# Shaping a minibinder against a transglutaminase-like protein

An arginine near the start of a helix gave this binding site a charged landmark among largely nonpolar neighbours. It belonged to the target, a transglutaminase-like superfamily protein from Promicromonosporaceae, which was paired with a 72-residue minibinder. Nothing was tested at the bench: all structures and effects on binding were predicted by a model.

Target sequence: MTAPAALRRLRAVPLALRFLGALLLLETRLRRWDVARVARRYDLALLASPEPAAGDLDPGTLDDAETRELRVLRRVLRLPGVNGTCLRSAILAGRVLRDRRPALVLGVAKAGGVVRAHAWLRVDGRDLDLDRGTGFRPLVVPTPGA

Starting binder sequence: MKKIYYVKFDDIQLAIFPEKGEKGENLFVFISKPDKPPPKTLEEAEELSEKYDGVVFYVNIPDELDFPYYKN

Structure prediction before any mutation:
């Protein structure tokens, strides 16, 4: 019997259960707060520059832990009864990638006379979108005096 | 004459205020909770952003892009 093995088992609390708990907490915060306040609580920047993305984030730049966590997150967001919207997806993916200083991006598109909105991440100048939205133009915070 | 758009998506409401820009059209976007009355003018949206932790965003739609709007 080894103490390190017992500690690893205790720290192996299923990642899916951690994401479900995080989703519950995020649900309550999204009901109380505007998106800018939620972004600050989750340490997500908002875009301040209209500079376009350098492209999509290459999955090969993620480490194994990040890749595994995002995969589990996607599966949790697709579970029946889970309110797995693009906004919730982007915010929690931002927490997985928090060491990379992600930005929460909101965007708009107009097609067939209907305006739609979408949410995703920007990491290192590249877009990461678990819900793979296309055609959305990112919103930026206006520069004062521009 | 400018047409204002209101969109509800997820847990957010967008109030979109078009304005002529030097290179096409700027859309100023205020984001708030969908259960709150939306601002009716950009000036009101800016006041609300200072009061309630909102942010007014923008996007430029260049003249050469095929991005249809509702007119009026």
């Amino acid at each position: 019997m080894t103490a390190p093995a017992a500690l690893r088992r205790l720290r192996a609390v299923p990642l899916a259960l951690r994401f479900l708990g995080a989703l519950l907490l995020l649900e309550t915060r999204l009901r109380r707060w505007d998106v800018a306040r939620v972004a600050r609580r989750y340490d997500l920047a908002l875009l301040a520059s209209p500079e376009p993305a350098a492209g999509d984030l290459d999955p090969g730049t993620l480490d194994d832990a990040e890749t595994r966590e995002l995969r589990v997150l996607r599966r949790v967001l697709r579970l029946p009864g889970v309110n797995g919207t693009c906004l919730r997806s982007a915010i929690l993916a931002g927490r997985v990638l928090r060491d990379r200083r992600p930005a929460l991006v909101l965007g708009v598109a107009k097609a067939g006379g209907v305006v739609r909105a979408h949410a995703w991440l920007r990491v290192d100048g590249r877009d990461l979108d678990l819900d793979r939205g296309t055609g959305f133009r990112p919103l930026v915070v206006p520069t004062p005096g521009a | 004459m400018k047409k204002i758009y209101y969109v509800k998506f997820d847990d957010i409401q967008l109030a979109i205020f078009p304005e002529k820009g030097e290179k096409g059209e700027n859309l100023f976007v205020f984001i708030s909770k969908p259960d709150k009355p939306p601002p009716k003018t950009l000036e009101e949206a800016e006041e609300l952003s200072e009061k309630y932790d909102g942010v007014v965003f923008y996007v430029n739609i260049p003249d050469e892009l095929d991005f249809p709007y509702y007119k009026n």

That arginine, Arg88, formed salt bridges with binder Asp10 and Asp11. The binder's first strand lay against target Lys110, Val115 and Ala117, while its fourth strand followed the target loop from Arg137 to Pro142. Each new design was made from, and compared with, the best so far, called the working design.

## The rim of the interface

Substituting binder Tyr69 to Arg left predicted affinity about the same, and Tyr69 stayed. In the binder's tail, the tyrosine had no lasting contact with the target, and the arginine only grazed target Thr134. Elsewhere, binder Asp10 gained a hydrogen bond to the backbone of target Leu87, while binder Phe67 lost its packing against target Lys110.

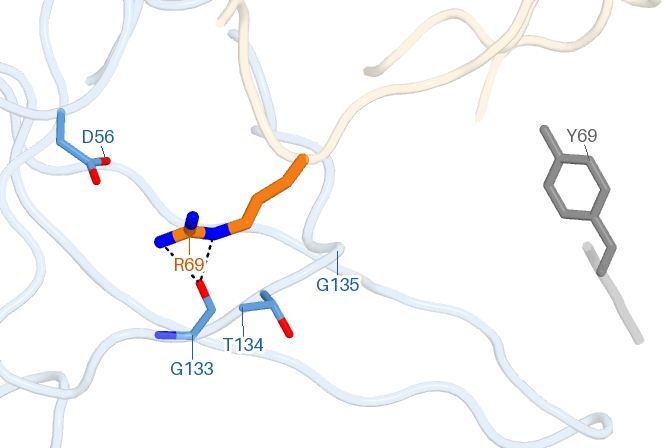
Tyr69 to Arg near target Thr134, with the old binder laid onto the new pose, the old side chain gray, the new one orange and target residues blue. Only one of the repeated predictions is pictured each time, with dashes for its possible hydrogen bonds; a bond that most other predictions lack is treated as absent in the text.

Binder Tyr58 to Phe, in the fourth strand, was computed to be neutral and was not kept. Packing against target Val140 and Val141 disappeared, but contact with Pro142 and the hydrogen bond to Val140 remained. That bond joined backbone to backbone, which may be why the hydroxyl was dispensable.

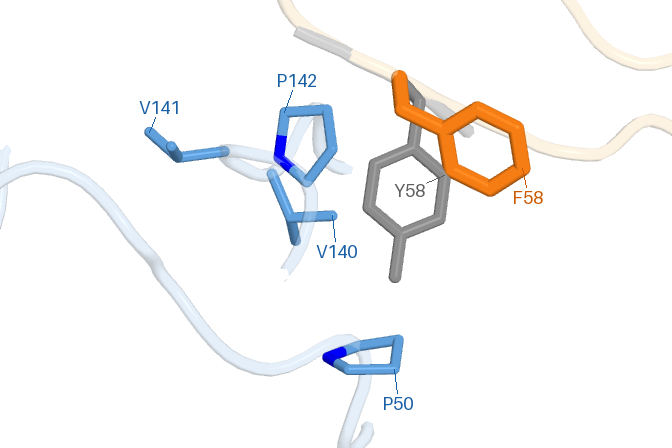
Tyr58 to Phe, with target Val140, Val141 and Pro142.

A design combining Lys33 to Tyr and Pro68 to Tyr, both in binder loops, was predicted to bind worse and was set aside. Lys33 had hydrogen-bonded to the backbone of target Leu30 and rested against Asp34, whereas Pro68 had no stable contact. The new design could not be placed reliably on the target. Losing a positive side chain beside an aspartate was a plausible cost, but the effects of the two substitutions could not be separated.

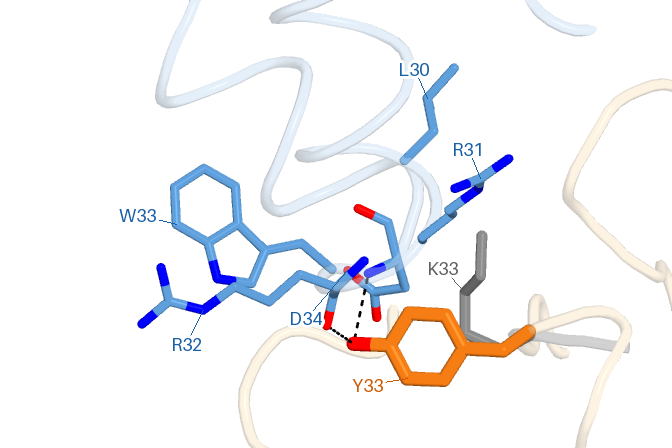
Lys33 to Tyr, with target Leu30 through Asp34.

With binder Phe67 changed to Lys, predicted affinity hardly moved, so the phenylalanine remained. Its ring had leaned on target Ala109 and Lys110, and the lysine found no consistent partner. This tail contact apparently contributed little.

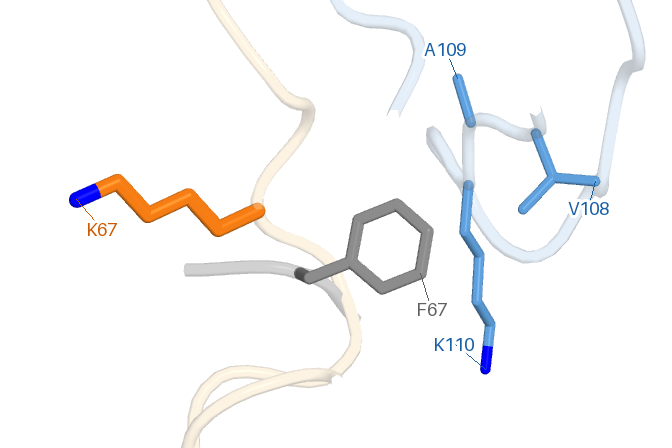
Phe67 to Lys, with target Val108, Ala109 and Lys110.

## The face of the binder's sheet

Binder Leu14 to Asn, in the second strand, lowered predicted affinity sharply and was discarded. The leucine had touched target Ala117, and with asparagine no dependable binding arrangement emerged. An amide needs hydrogen-bond partners, which these largely nonpolar surroundings probably could not supply.

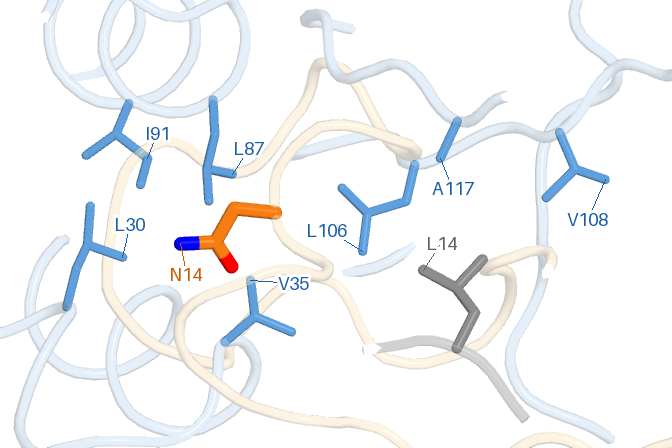
Leu14 to Asn, laid onto the earlier design's pose, with target Leu87, Leu106, Val108 and Ala117.

At the same position, Leu14 to Ala was predicted to bind worse than the working design, and leucine was retained. The methyl group made no steady contact with target Ala117 or anything else on the target. Together, these designs suggested that removing nonpolar bulk here was costly and introducing polarity more so.

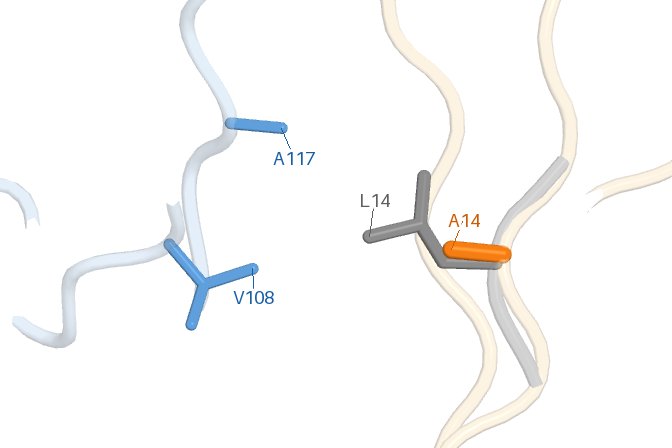
Leu14 to Ala, with target Val108 and Ala117.

In the binder's fourth strand, Val59 to Ile made no appreciable difference to predicted affinity and was not adopted. Valine had contacted target Arg137 and Leu139, while isoleucine kept only Leu139. Binder Tyr5 gained packing against target Lys110 as binder Val55 lost it against Val141, so the added bulk seemed merely to redistribute contacts.

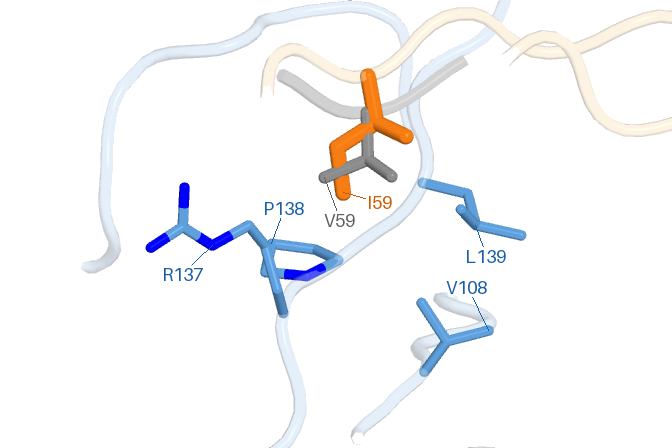
Val59 to Ile, with target Arg137, Pro138 and Leu139.

Binder Phe9 to Asn, in the first strand, was computed to be strongly unfavorable and was dropped. The ring had sat against target Cys86 and Ala117, spanning a helix and a strand. The asparagine design had no well-defined position on the target, probably because a small polar group could not cover that patch.

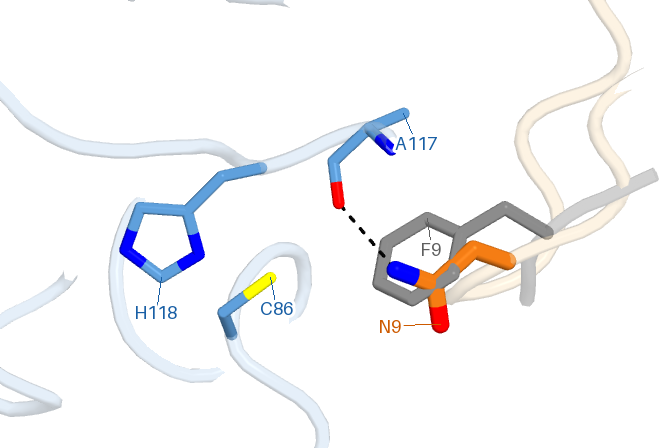
Phe9 to Asn, with target Cys86, Ala117 and His118.

Changing binder Ile16 to His gave a much lower predicted affinity, so Ile16 stayed. This second-strand residue had only brushed target Val115, yet the histidine design could not be positioned with confidence. So slight a contact did not explain the loss; the isoleucine may have supported the binder's own fold.

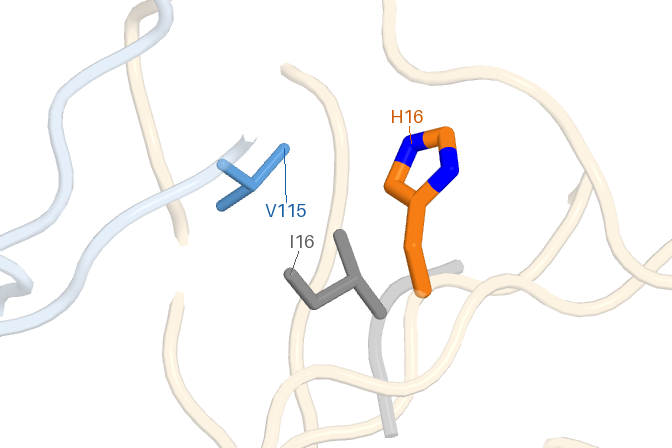
Ile16 to His, with target Val115.

Binder Val59 to Ala was predicted to bind better, and this became the working design. Where valine had pressed against target Arg137 and Leu139, alanine only skimmed Pro138 and Leu139. Binder Tyr5 gained packing against target Lys110, but binder Asn60 lost its backbone hydrogen bond to Arg137, and binder Asp11 came close to the like charge of Glu27.

These contacts did not readily explain the gain, especially as Tyr5 had made the same contact in the isoleucine design. One possibility was that a smaller side chain let the strand settle more comfortably against the target loop.

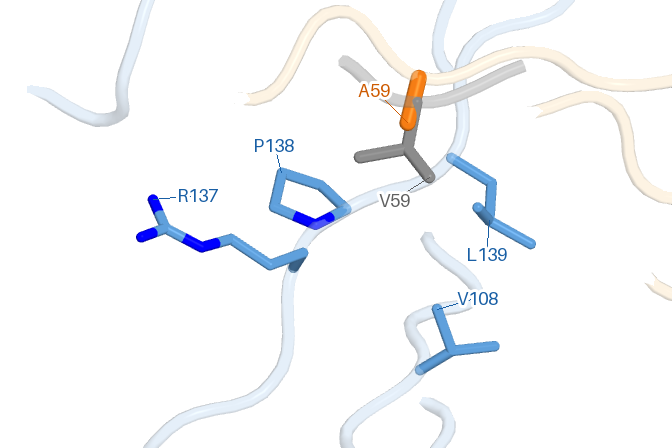
Val59 to Ala, with target Arg137, Pro138 and Leu139.

On this background, binder Phe9 to Leu was predicted to bind about equally well and was not carried forward. The ring by now contacted target Cys86, Ala117 and His118, and leucine reached the same residues. Binder Tyr70 picked up target Phe136, while binder Lys33 lost its packing against Asp34. Set beside the asparagine design, this suggested that position 9 needed a sizeable hydrophobic side chain, though not necessarily an aromatic one.

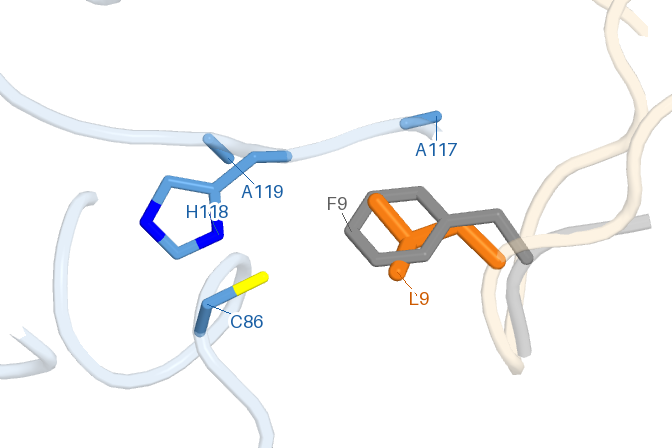
Phe9 to Leu, with target Cys86, Ala117, His118 and Ala119.

## The binder's tail

Binder Ile61 to Tyr, just beyond the fourth strand, left predicted affinity level, and the working design stood. Isoleucine had lacked a steady contact, whereas tyrosine hydrogen-bonded to the backbone of target Val108 and lay against Arg137. A hydroxyl gives up bonds to water when it enters an interface, which may have offset the new interactions.

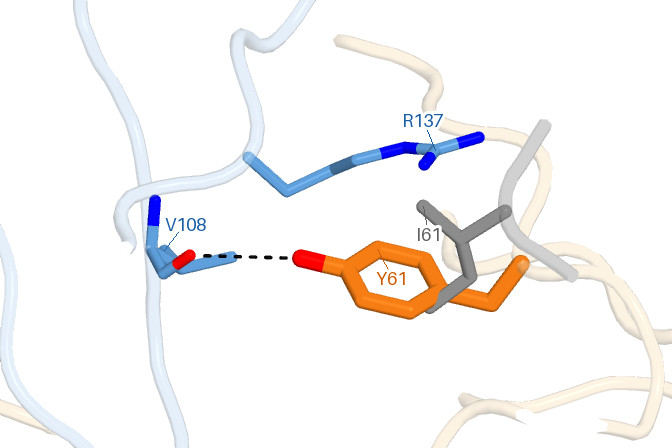
Ile61 to Tyr, with target Val108 and Arg137.

When binder Pro68 was changed to Trp, predicted affinity increased, and the substitution joined Ala59 in the working design. Proline had made no persistent contact, but tryptophan lay across target Ala109, Lys110 and Val115. Its broad ring probably suited these small nonpolar side chains and the hydrocarbon stem of the lysine. The earlier tyrosine here offered no clean comparison, since Lys33 had changed with it.

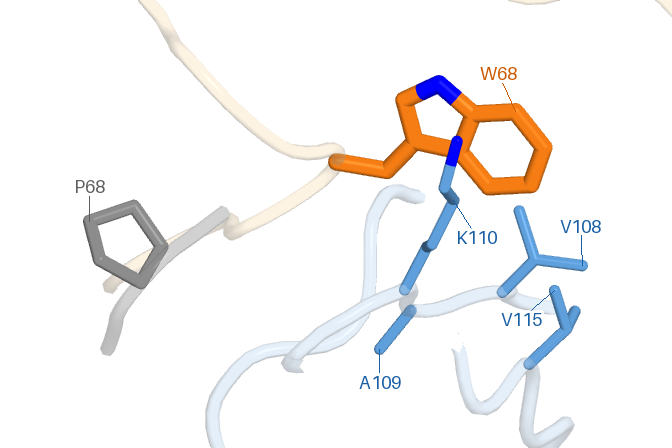
Pro68 to Trp, with the old binder laid onto the new pose, beside target Ala109, Lys110 and Val115.

## The Arg88 helix and the flanks of the site

Pairing binder Asp10 to Pro with Ile61 to Arg decreased predicted affinity greatly, and neither was kept. Asp10, in the loop after the first strand, had hydrogen-bonded to target Thr85, touched Thr85 and Leu87, and formed a salt bridge with Arg88. Proline held none of these. Ile61, which by then rested on target Arg137, gave way to an arginine that scarcely reached it.

The binder also shifted: its Phe9 left target Cys86 and met Val115 and Arg116, and its Tyr5 lost the hydrogen bond to Lys110. Removal of the acid, proline's backbone constraint and repulsion between arginines could each have contributed.

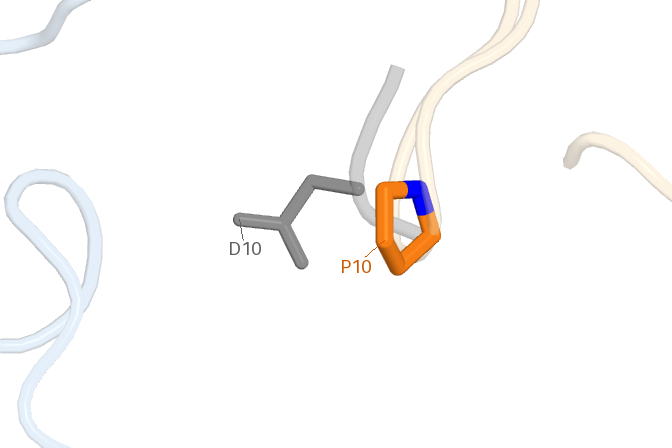
Asp10 to Pro, with the old binder laid onto the new pose and no target residue close enough to draw.

Pairing binder Asp10 to Glu with Phe57 to Ala was computed to be favorable, and both entered the working design. Glutamate preserved the aspartate's contacts and added hydrogen bonds to the backbone of target Cys86 and Leu87. The first turn of a helix exposes backbone NH groups, which the longer acid may have reached more easily. In the fourth strand, Phe57 had contacted target Leu46, Leu139 and Val140, whereas alanine touched Val141.

Elsewhere, binder Ile12 gained packing against target Val35, Leu87 and Leu106. Binder Leu14 and Ile31 parted from target Ala117 and Val35 respectively, and binder Lys33 lost a hydrogen bond to the backbone of Trp33. Neither substitution was tried alone, so the credit belonged to the pair.

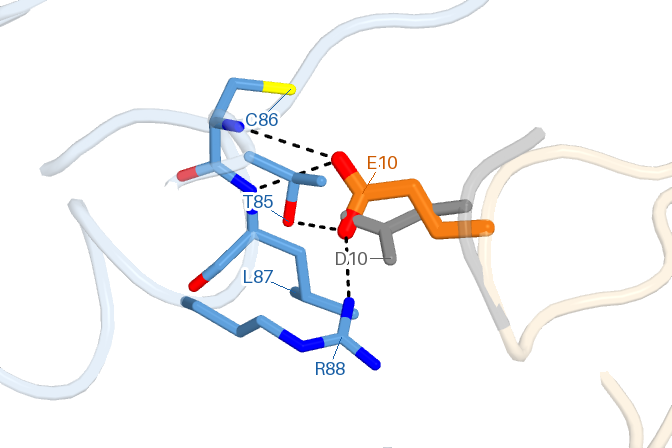
Asp10 to Glu, with target Thr85, Cys86, Leu87 and Arg88.

Binder Val56 to Leu produced no real change in predicted affinity and was left out. Both side chains at this fourth-strand position only grazed target Val141 and Pro142, so the extra length apparently found nothing to fill. Binder Lys33 also lost its packing against target Arg32.

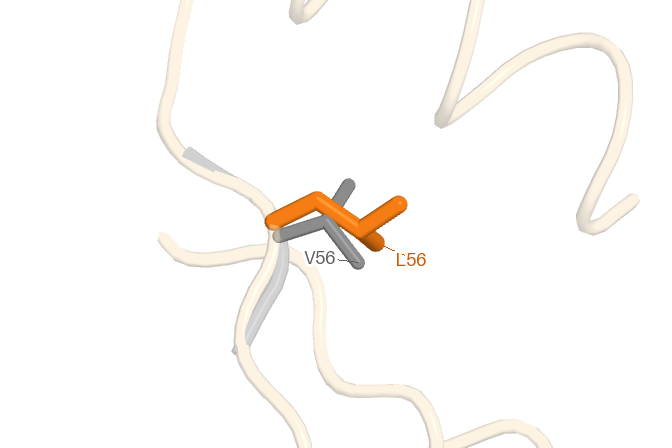
Val56 to Leu, with no target residue near enough to draw.

Binder Phe67 to Tyr was computed to be neutral, and phenylalanine stayed in the tail. Either ring rested against target Lys110, and the added hydroxyl made no new interaction. This agreed with the position's earlier tolerance of lysine.

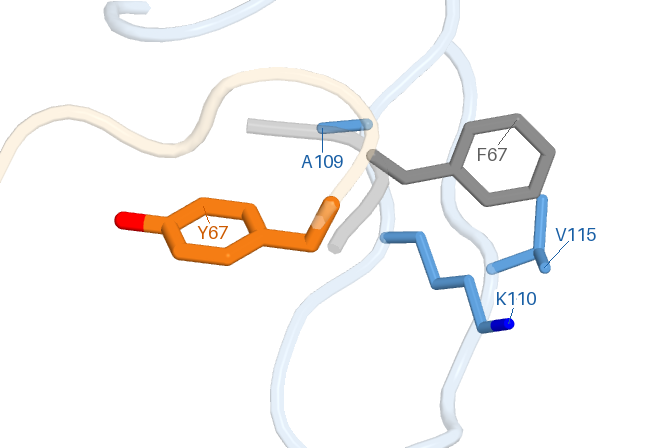
Phe67 to Tyr, with target Ala109, Lys110 and Val115.

## The whole interface

The best design overall carried Asp10 to Glu, Phe57 to Ala, Val59 to Ala and Pro68 to Trp. It was predicted to bind far better than the starting binder, and its interface was modelled with confidence.

Final binder sequence: MKKIYYVKFEDIQLAIFPEKGEKGENLFVFISKPDKPPPKTLEEAEELSEKYDGVVAYANIPDELDFWYYKN

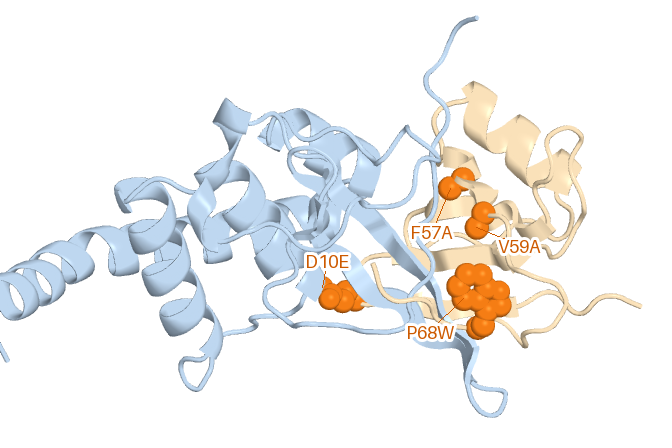
The final complex, with the target pale blue, the binder pale orange and the side chains that differ from the start as orange spheres.

The predictions favored a binder that offered an acid to the target's Thr85 to Arg88 segment and hydrophobic side chains to the surface beside it. Binder Glu10 and Asp11 paired with target Arg88, Phe or Leu at position 9 covered Cys86 and Ala117, and binder Ile12 met Val35, Leu87 and Leu106. Around them, binder Tyr5 hydrogen-bonded to target Lys110, Lys33 to the backbone of target Leu30 and Arg31, and the backbone of position 58 to target Val140.

Along the target's Arg137 to Pro142 loop, the predictions favored small side chains: alanine at binder position 59 and, together with Glu10, at 57. They also favored tryptophan at 68, although its contacts were not among those of the final interface. The substitutions tried singly at 56, 58, 61, 67 and 69 made little difference. The changes to avoid, by these predictions, were polar residues at 9, 14 and 16, trimming Leu14 to alanine, and the pairings of Tyr33 with Tyr68 and Pro10 with Arg61.